A patch where greasy side chains sit among histidines, glutamines and glutamates poses a chemical problem: a binder has to cover the nonpolar parts without leaving polar groups stranded. The target here, a bacterial DUF1330 domain-containing protein, offered such a patch, mostly on helices.

Target sequence: MAVDPQHTDVERFMREDPGGPVVILNLVRFKEGGRASYEAYASAVMPFIQKVGAQPLYAGDGSTALVADPGQTWDAVLLVRYPSRAAFLQMVADPEYQHIAHLRTEALQEAVLQATTPWATSPEP

Starting antibody Fv: VH: EVQLVESGAEVKKPGSSVKVSCKASGDSFRLYIISWVRQAPGQGLEWMGGILPLLDKTNYAQKFQGRVTITADESTSTAYMELSSLRSEDTAVYYCARLLEQEPFSIDDDDAKDVWGQGTTVTVSS VL: QSALTQPASVSGSLGQSVTISCTGSSSDNGGYVRFSWYQQHPGKAPNLMIYDTNRQSGVSNRFSGSKSGNTASLTISGLQAEDEADYYCSSLASSGNLVFGGGTKLTVL

Here is the predicted structure of the unmutated complex.
Amino acid sequence: MAVDPQHTDVERFMREDPGGPVVILNLVRFKEGGRASYEAYASAVMPFIQKVGAQPLYAGDGSTALVADPGQTWDAVLLVRYPSRAAFLQMVADPEYQHIAHLRTEALQEAVLQATTPWATSPEP
Amino acid sequence: EVQLVESGAEVKKPGSSVKVSCKASGDSFRLYIISWVRQAPGQGLEWMGGILPLLDKTNYAQKFQGRVTITADESTSTAYMELSSLRSEDTAVYYCARLLEQEPFSIDDDDAKDVWGQGTTVTVSS
Amino acid sequence: QSALTQPASVSGSLGQSVTISCTGSSSDNGGYVRFSWYQQHPGKAPNLMIYDTNRQSGVSNRFSGSKSGNTASLTISGLQAEDEADYYCSSLASSGNLVFGGGTKLTVL
Repeated sequence: MAVDPQHTDVERFMREDPGGPVVILNLVRFKEGGRASYEAYASAVMPFIQKVGAQPLYAGDGSTALVADPGQTWDAVLLVRYPSRAAFLQMVADPEYQHIAHLRTEALQEAVLQATTPWATSPEP
Repeated sequence: EVQLVESGAEVKKPGSSVKVSCKASGDSFRLYIISWVRQAPGQGLEWMGGILPLLDKTNYAQKFQGRVTITADESTSTAYMELSSLRSEDTAVYYCARLLEQEPFSIDDDDAKDVWGQGTTVTVSS
Repeated sequence: QSALTQPASVSGSLGQSVTISCTGSSSDNGGYVRFSWYQQHPGKAPNLMIYDTNRQSGVSNRFSGSKSGNTASLTISGLQAEDEADYYCSSLASSGNLVFGGGTKLTVL
């Protein structure tokens, strides 16, 4: 299972860019013993998030899945707003980020990174 | 299938400049880092610099900082490397390459590979 | 001067195994995450053989790569005459610069 952005998906992500800010949903499931590596990543990534002007909106542990098929439960759920899709890619392509990215890759059994568009009634700006 | 085709061989005088082009075939030119690697006769490989066209982001090896300029033109899928103030020790084969090791994004496992241009021989002589 | 150190040459007899090492500077502790290996025959562009520890498509299973700490190793088993070439390691520095080792000439005896 891919846990890192794939080239073909990045191409589509940019091709479909409507412009403006994007909120990216992160759903993660840890490998056995992977929580410690993910926590190290989460700490190390903060300067890179700040550098591109991104804002964490939510982070929490997955809890009871009220409606889910097998394999649709997650250990953590995060929402991060980036000022643009290009800003997200700028963070990923940063060579300094690349040197800590393995902490995330090694931590995860499965992941979803999905761009979202807020509904008109969504809170905040 | 991605291919990189470089411009032809050049003979230059010391003190002049050379600009080598590298035309990429295939899609998504702007998402790949294009690097320039040179090799003087009988010597090892030297990475000179690279560009990510999407972000117009360049990196240069310290040895070439101030003498090398790497640019990209997305409309023609072409990268350029210009080396100024040429000296006889700049005589080398200059490769453009898409190096898997530099790619920040995953590529399909079956198709993940380097792509190298054919090399451009630049001879600097008085 | 390369931040990645390789022996200048190695040799082995037909059918034997050889290992080529590639060590990052000790001052760069943890600065190199992935290593690649290239084979180059005279007059040809370098050919990527190993990306990280993964053998590239079309590369013989006689070639294998490994990593331990700041040192990568290329092992070639069952040496054949065609394996005589120059071998380079490379790695991405945190600066975004790609670094090549100085190269190792393999002689098959």

All structures and outcomes below were predicted by a model, and none was tested experimentally. H: and L: mark the antibody's heavy and light chains, each numbered sequentially. Unprefixed residues belong to the target, so H7 is a target histidine. A script made each candidate from the best design so far, called the template.

The first candidate combined H:S28D and L:G96D, where the old residues grazed E11 and P95, respectively. It was predicted to bind worse and was dropped. The pose shifted, H:S106 lost its backbone hydrogen bond with P5, and H:D27 came close to E11. Repulsion between acids may have contributed, though neither substitution was tested alone.

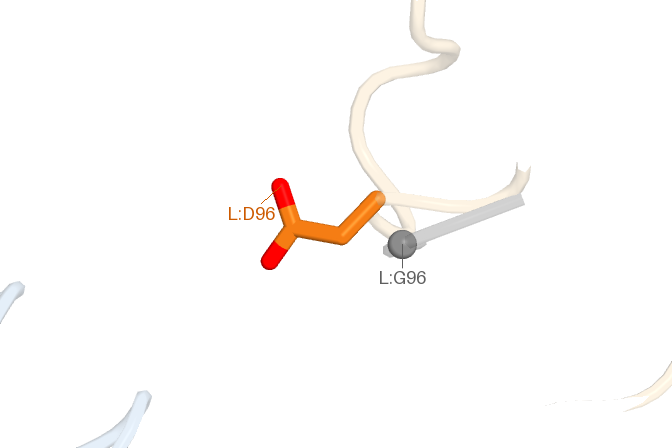
L:G96D, with the old binder laid onto the new pose, the old residue gray, the new one orange, and no target residue (blue elsewhere) near enough to draw. Here and below, any dashes link polar atoms that lie close in one sampled model; the discussion ignores those that don't recur across predictions.

Next, H:I107P replaced a CDR-H3 isoleucine that rested against H7. Against the template, it was predicted to leave a far poorer binder, and it was discarded. The antibody could not be placed reliably, so there were no contacts to explain why.

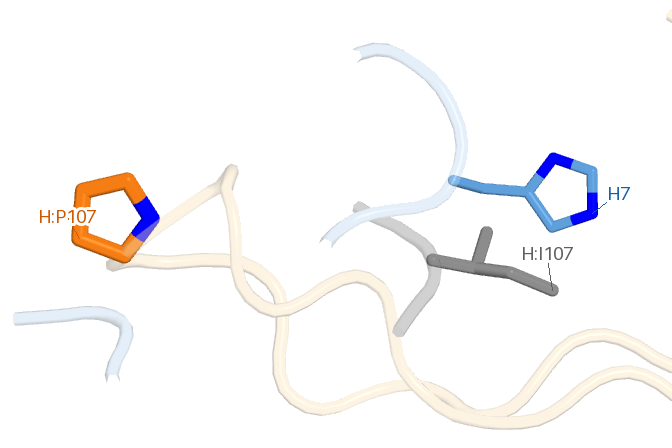
H:I107P near H7, with the variant laid onto the earlier pose.

H:A112E and L:L92S changed an alanine with no lasting target contact and a leucine that brushed H99. The result was likely a better binder, and it became the template. Neither new side chain held a contact, but H:S28 gained a hydrogen bond to E11, and L:S94 a backbone one with E96. The benefit may have been indirect, through loop positioning.

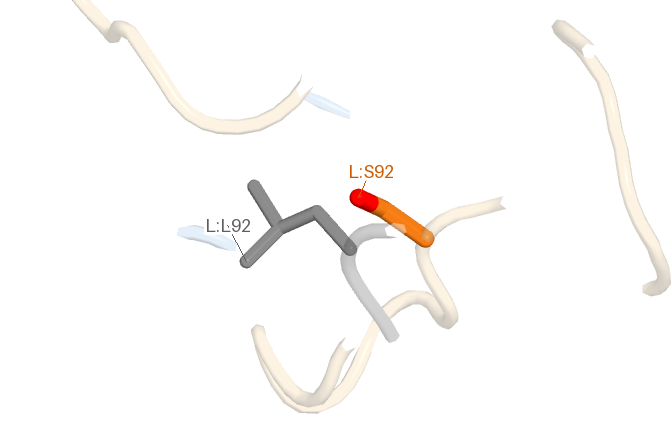
L:L92S, with no target residue near enough to draw.

H:E103D shortened a CDR-H3 glutamate that skimmed H7 and Q98. The predicted binding verdict was steady, so the template stayed. The aspartate formed a hydrogen bond to H7, apparently too little to matter in this setting.

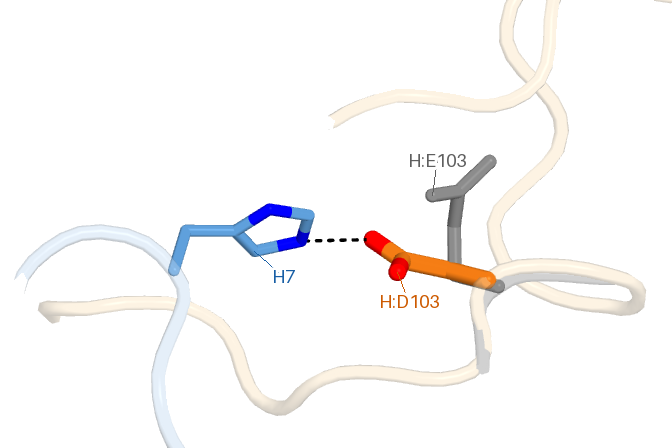
H:E103D beside H7.

H:S28Y and H:I107V replaced the serine bonded to E11 and the isoleucine, now only lightly touching Q6 and H7. Built from the template, this candidate was modelled as neither stronger nor weaker, and was set aside. The tyrosine lay against H7, T8 and E11 and hydrogen-bonded to T8, while valine kept the same faint contacts. Swapping one hydrogen bond for another may have been an even trade.

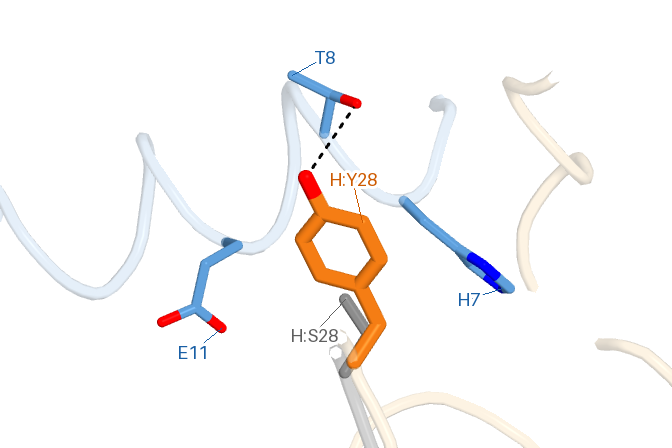
H:S28Y with H7, T8 and E11.

H:L31E and H:F105P altered two nonpolar residues: the leucine touched H7, V10, E11 and M14, and the phenylalanine sat on V10, L89 and V92. Computed affinity was far lower than the template's, and the pair was rejected. No trustworthy pose emerged. Plausibly, proline could not cover the greasy patch as the ring had, and an acid near E11 may have added repulsion.

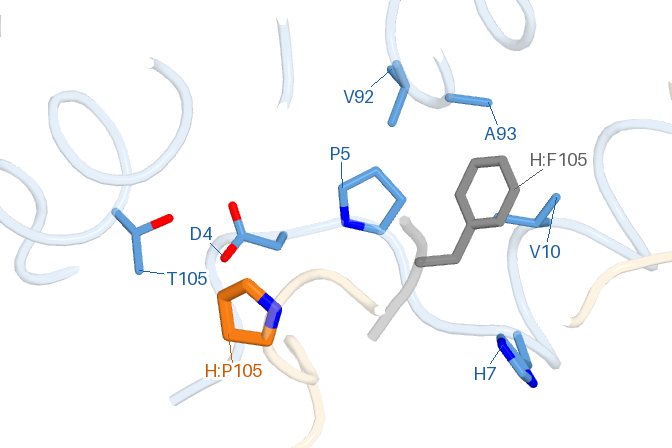
H:F105P laid onto the earlier pose, with target residues including H7, V10, V92 and A93.

H:F105T revisited that phenylalanine, together with L:G96F at the glycine grazing P95. This variant was predicted to bind far worse and was also rejected, again without a reliable pose. The shared loss of the H:F105 ring suggested that it anchored the interface, although both candidates carried a second substitution.

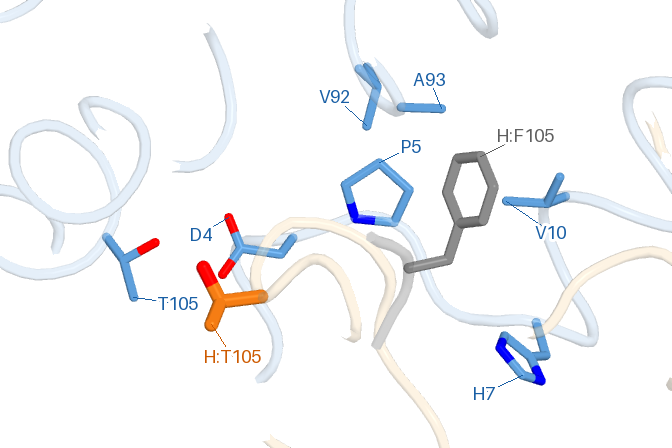
H:F105T laid onto the earlier pose, with target residues including H7, V10, V92 and A93.

H:L54W enlarged a CDR-H2 leucine lying against M14 and L89. It was predicted to leave binding essentially unchanged and was not kept. Tryptophan touched the same pair, while H:L31 and H:L55 reached L89 and L:V33 lost H99. Leucine seemed to supply enough nonpolar surface already.

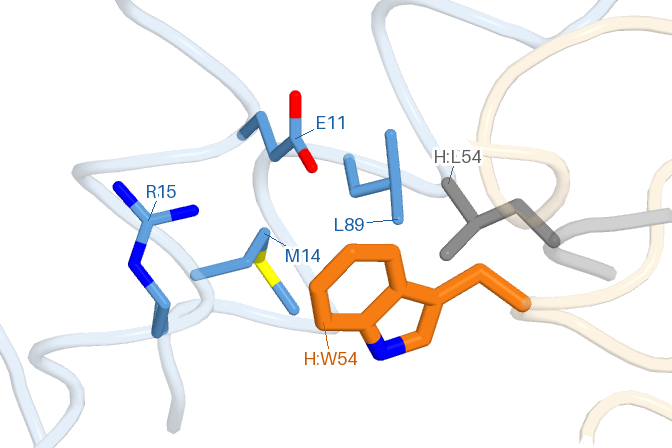
H:L54W with E11, M14, R15 and L89.

H:L31K and H:I107P replaced the leucine on H7, V10, E11 and M14 and the isoleucine brushing Q6 and H7. This was likely a better binder than the template, and both substitutions were carried forward. The lysine still leaned on H7 and E11, adding a salt bridge with E11 and a hydrogen bond to T8. The proline's backbone hydrogen-bonded to Q6, and H:E103 gained a hydrogen bond to H7.

Lysine, a hydrocarbon stalk with a positive tip, plausibly suited a spot beside a glutamate. Still, the credit could not be divided. Proline alone had fared badly in the starting design, so its effect apparently depended on the lysine, the earlier substitutions, or both.

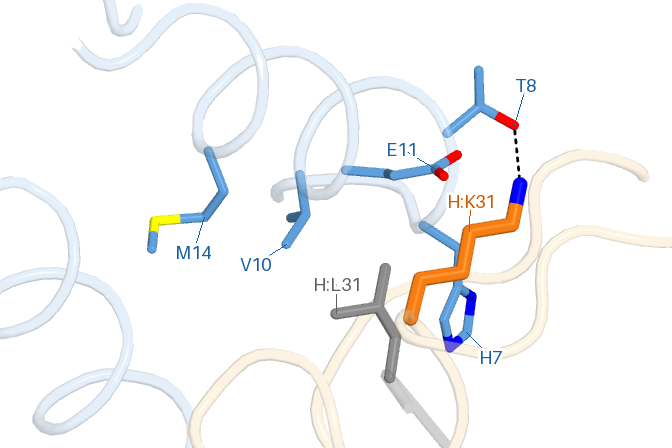
H:L31K with H7, T8, V10, E11 and M14.

L:G30N added a side chain to a CDR-L1 glycine whose backbone hydrogen-bonded to H99. The modelled verdict on binding was no real change, and the template stood. Asparagine rested against H99 in place of that bond, perhaps an equivalent contact.

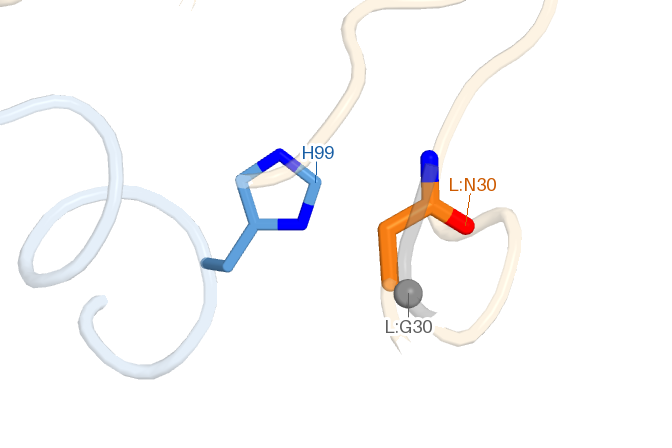
L:G30N beside H99.

H:Y32F removed the hydroxyl from a tyrosine against H7, while L:S95R replaced a serine just reaching P95. The candidate was predicted to be much the weaker binder and was dropped. Phenylalanine kept the H7 contact, and arginine only skimmed P95, E96 and H99. These contacts did not explain the loss or show which substitution caused it.

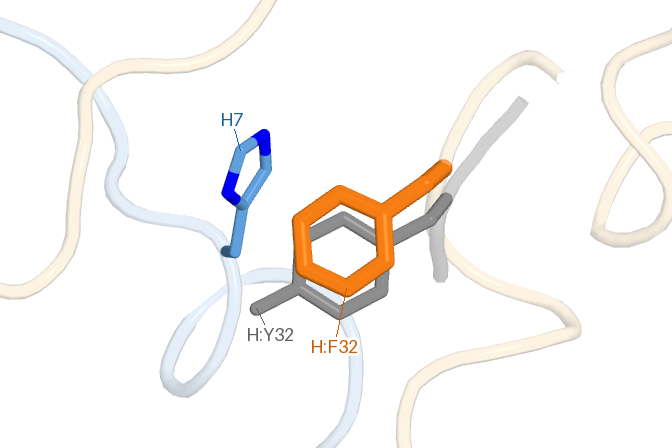
H:Y32F beside H7.

H:E103D was then tried on the current template, where the glutamate already touched and hydrogen-bonded to H7. Expected affinity was higher, and the candidate became the template. Aspartate kept both interactions, while H:K31 lost its bond to T8, so the contacts offered no clear reason. A shorter side chain may have held H7 at less cost in flexibility, but its earlier neutral result implied that any such benefit depended on the surrounding residues.

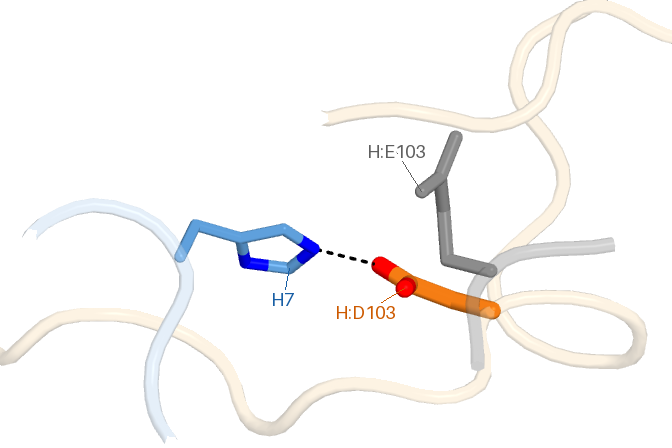
H:E103D with the target's H7.

H:K57T and L:N54T replaced a CDR-H2 lysine lying on A93 and a CDR-L2 asparagine with no persistent contact. The pair was likely on par with the template and was not adopted. Neither threonine engaged the target, but H:N59 reached P95, possibly offsetting the lost contact.

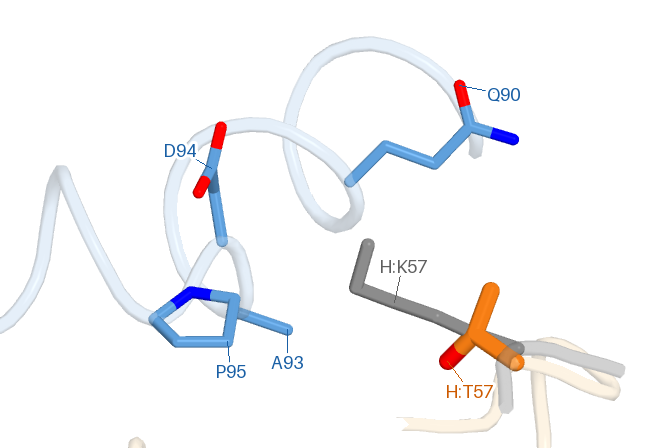
H:K57T with Q90, A93, D94 and P95.

H:K57N changed only that lysine on A93. It was predicted to bind about the same, leaving the template in place. Asparagine hydrogen-bonded to Q90 instead, and H:S106 picked up D4. Position H:57 seemed tolerant of different polar side chains.

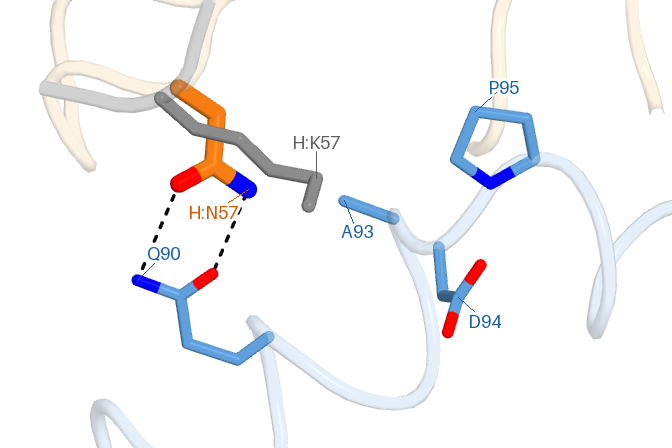
H:K57N with Q90, A93, D94 and P95.

The best design overall carried H:L31K, H:E103D, H:I107P, H:A112E and L:L92S. It was predicted to bind far better than the start, with a confidently modelled interface.

Final sequence: VH: EVQLVESGAEVKKPGSSVKVSCKASGDSFRKYIISWVRQAPGQGLEWMGGILPLLDKTNYAQKFQGRVTITADESTSTAYMELSSLRSEDTAVYYCARLLEQDPFSPDDDDEKDVWGQGTTVTVSS VL: QSALTQPASVSGSLGQSVTISCTGSSSDNGGYVRFSWYQQHPGKAPNLMIYDTNRQSGVSNRFSGSKSGNTASLTISGLQAEDEADYYCSSSASSGNLVFGGGTKLTVL

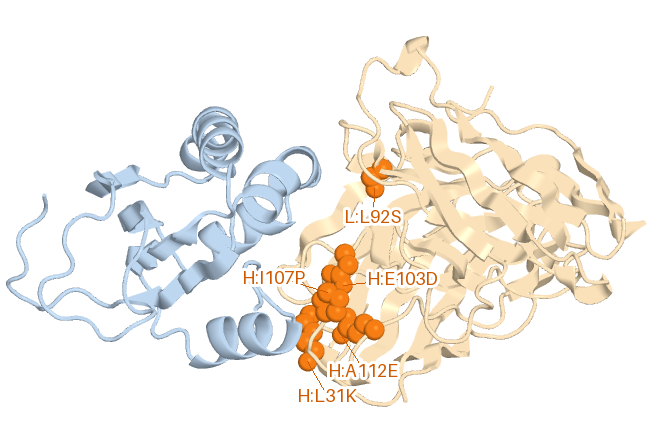
The final complex, with the target pale blue, the binder pale orange, and side chains that differ from the start as orange spheres.

The predictions favored an interface centered on CDR-H3. The aromatic H:F105 covered H7, V10, L89 and V92, while the backbones of H:S106 and H:P107 and the short acids H:D103 and H:D108 hydrogen-bonded along P5 to T8. Around that core, they favored a positive H:K31 beside E11 (as a pair with H:P107), H:Y32 against H7, and nonpolar side chains at H:54 and H:55 over M14 and L89. The light chain added contacts with H99 and H102.

Extra bulk at H:54 and polar swaps at H:57 brought no predicted gain. The changes to avoid were H:I107P without its supporting context and, with the caveat that each was tested in a pair, removing the H:F105 ring, adding acids to CDR-H1 near E11, and combining H:Y32F with L:S95R.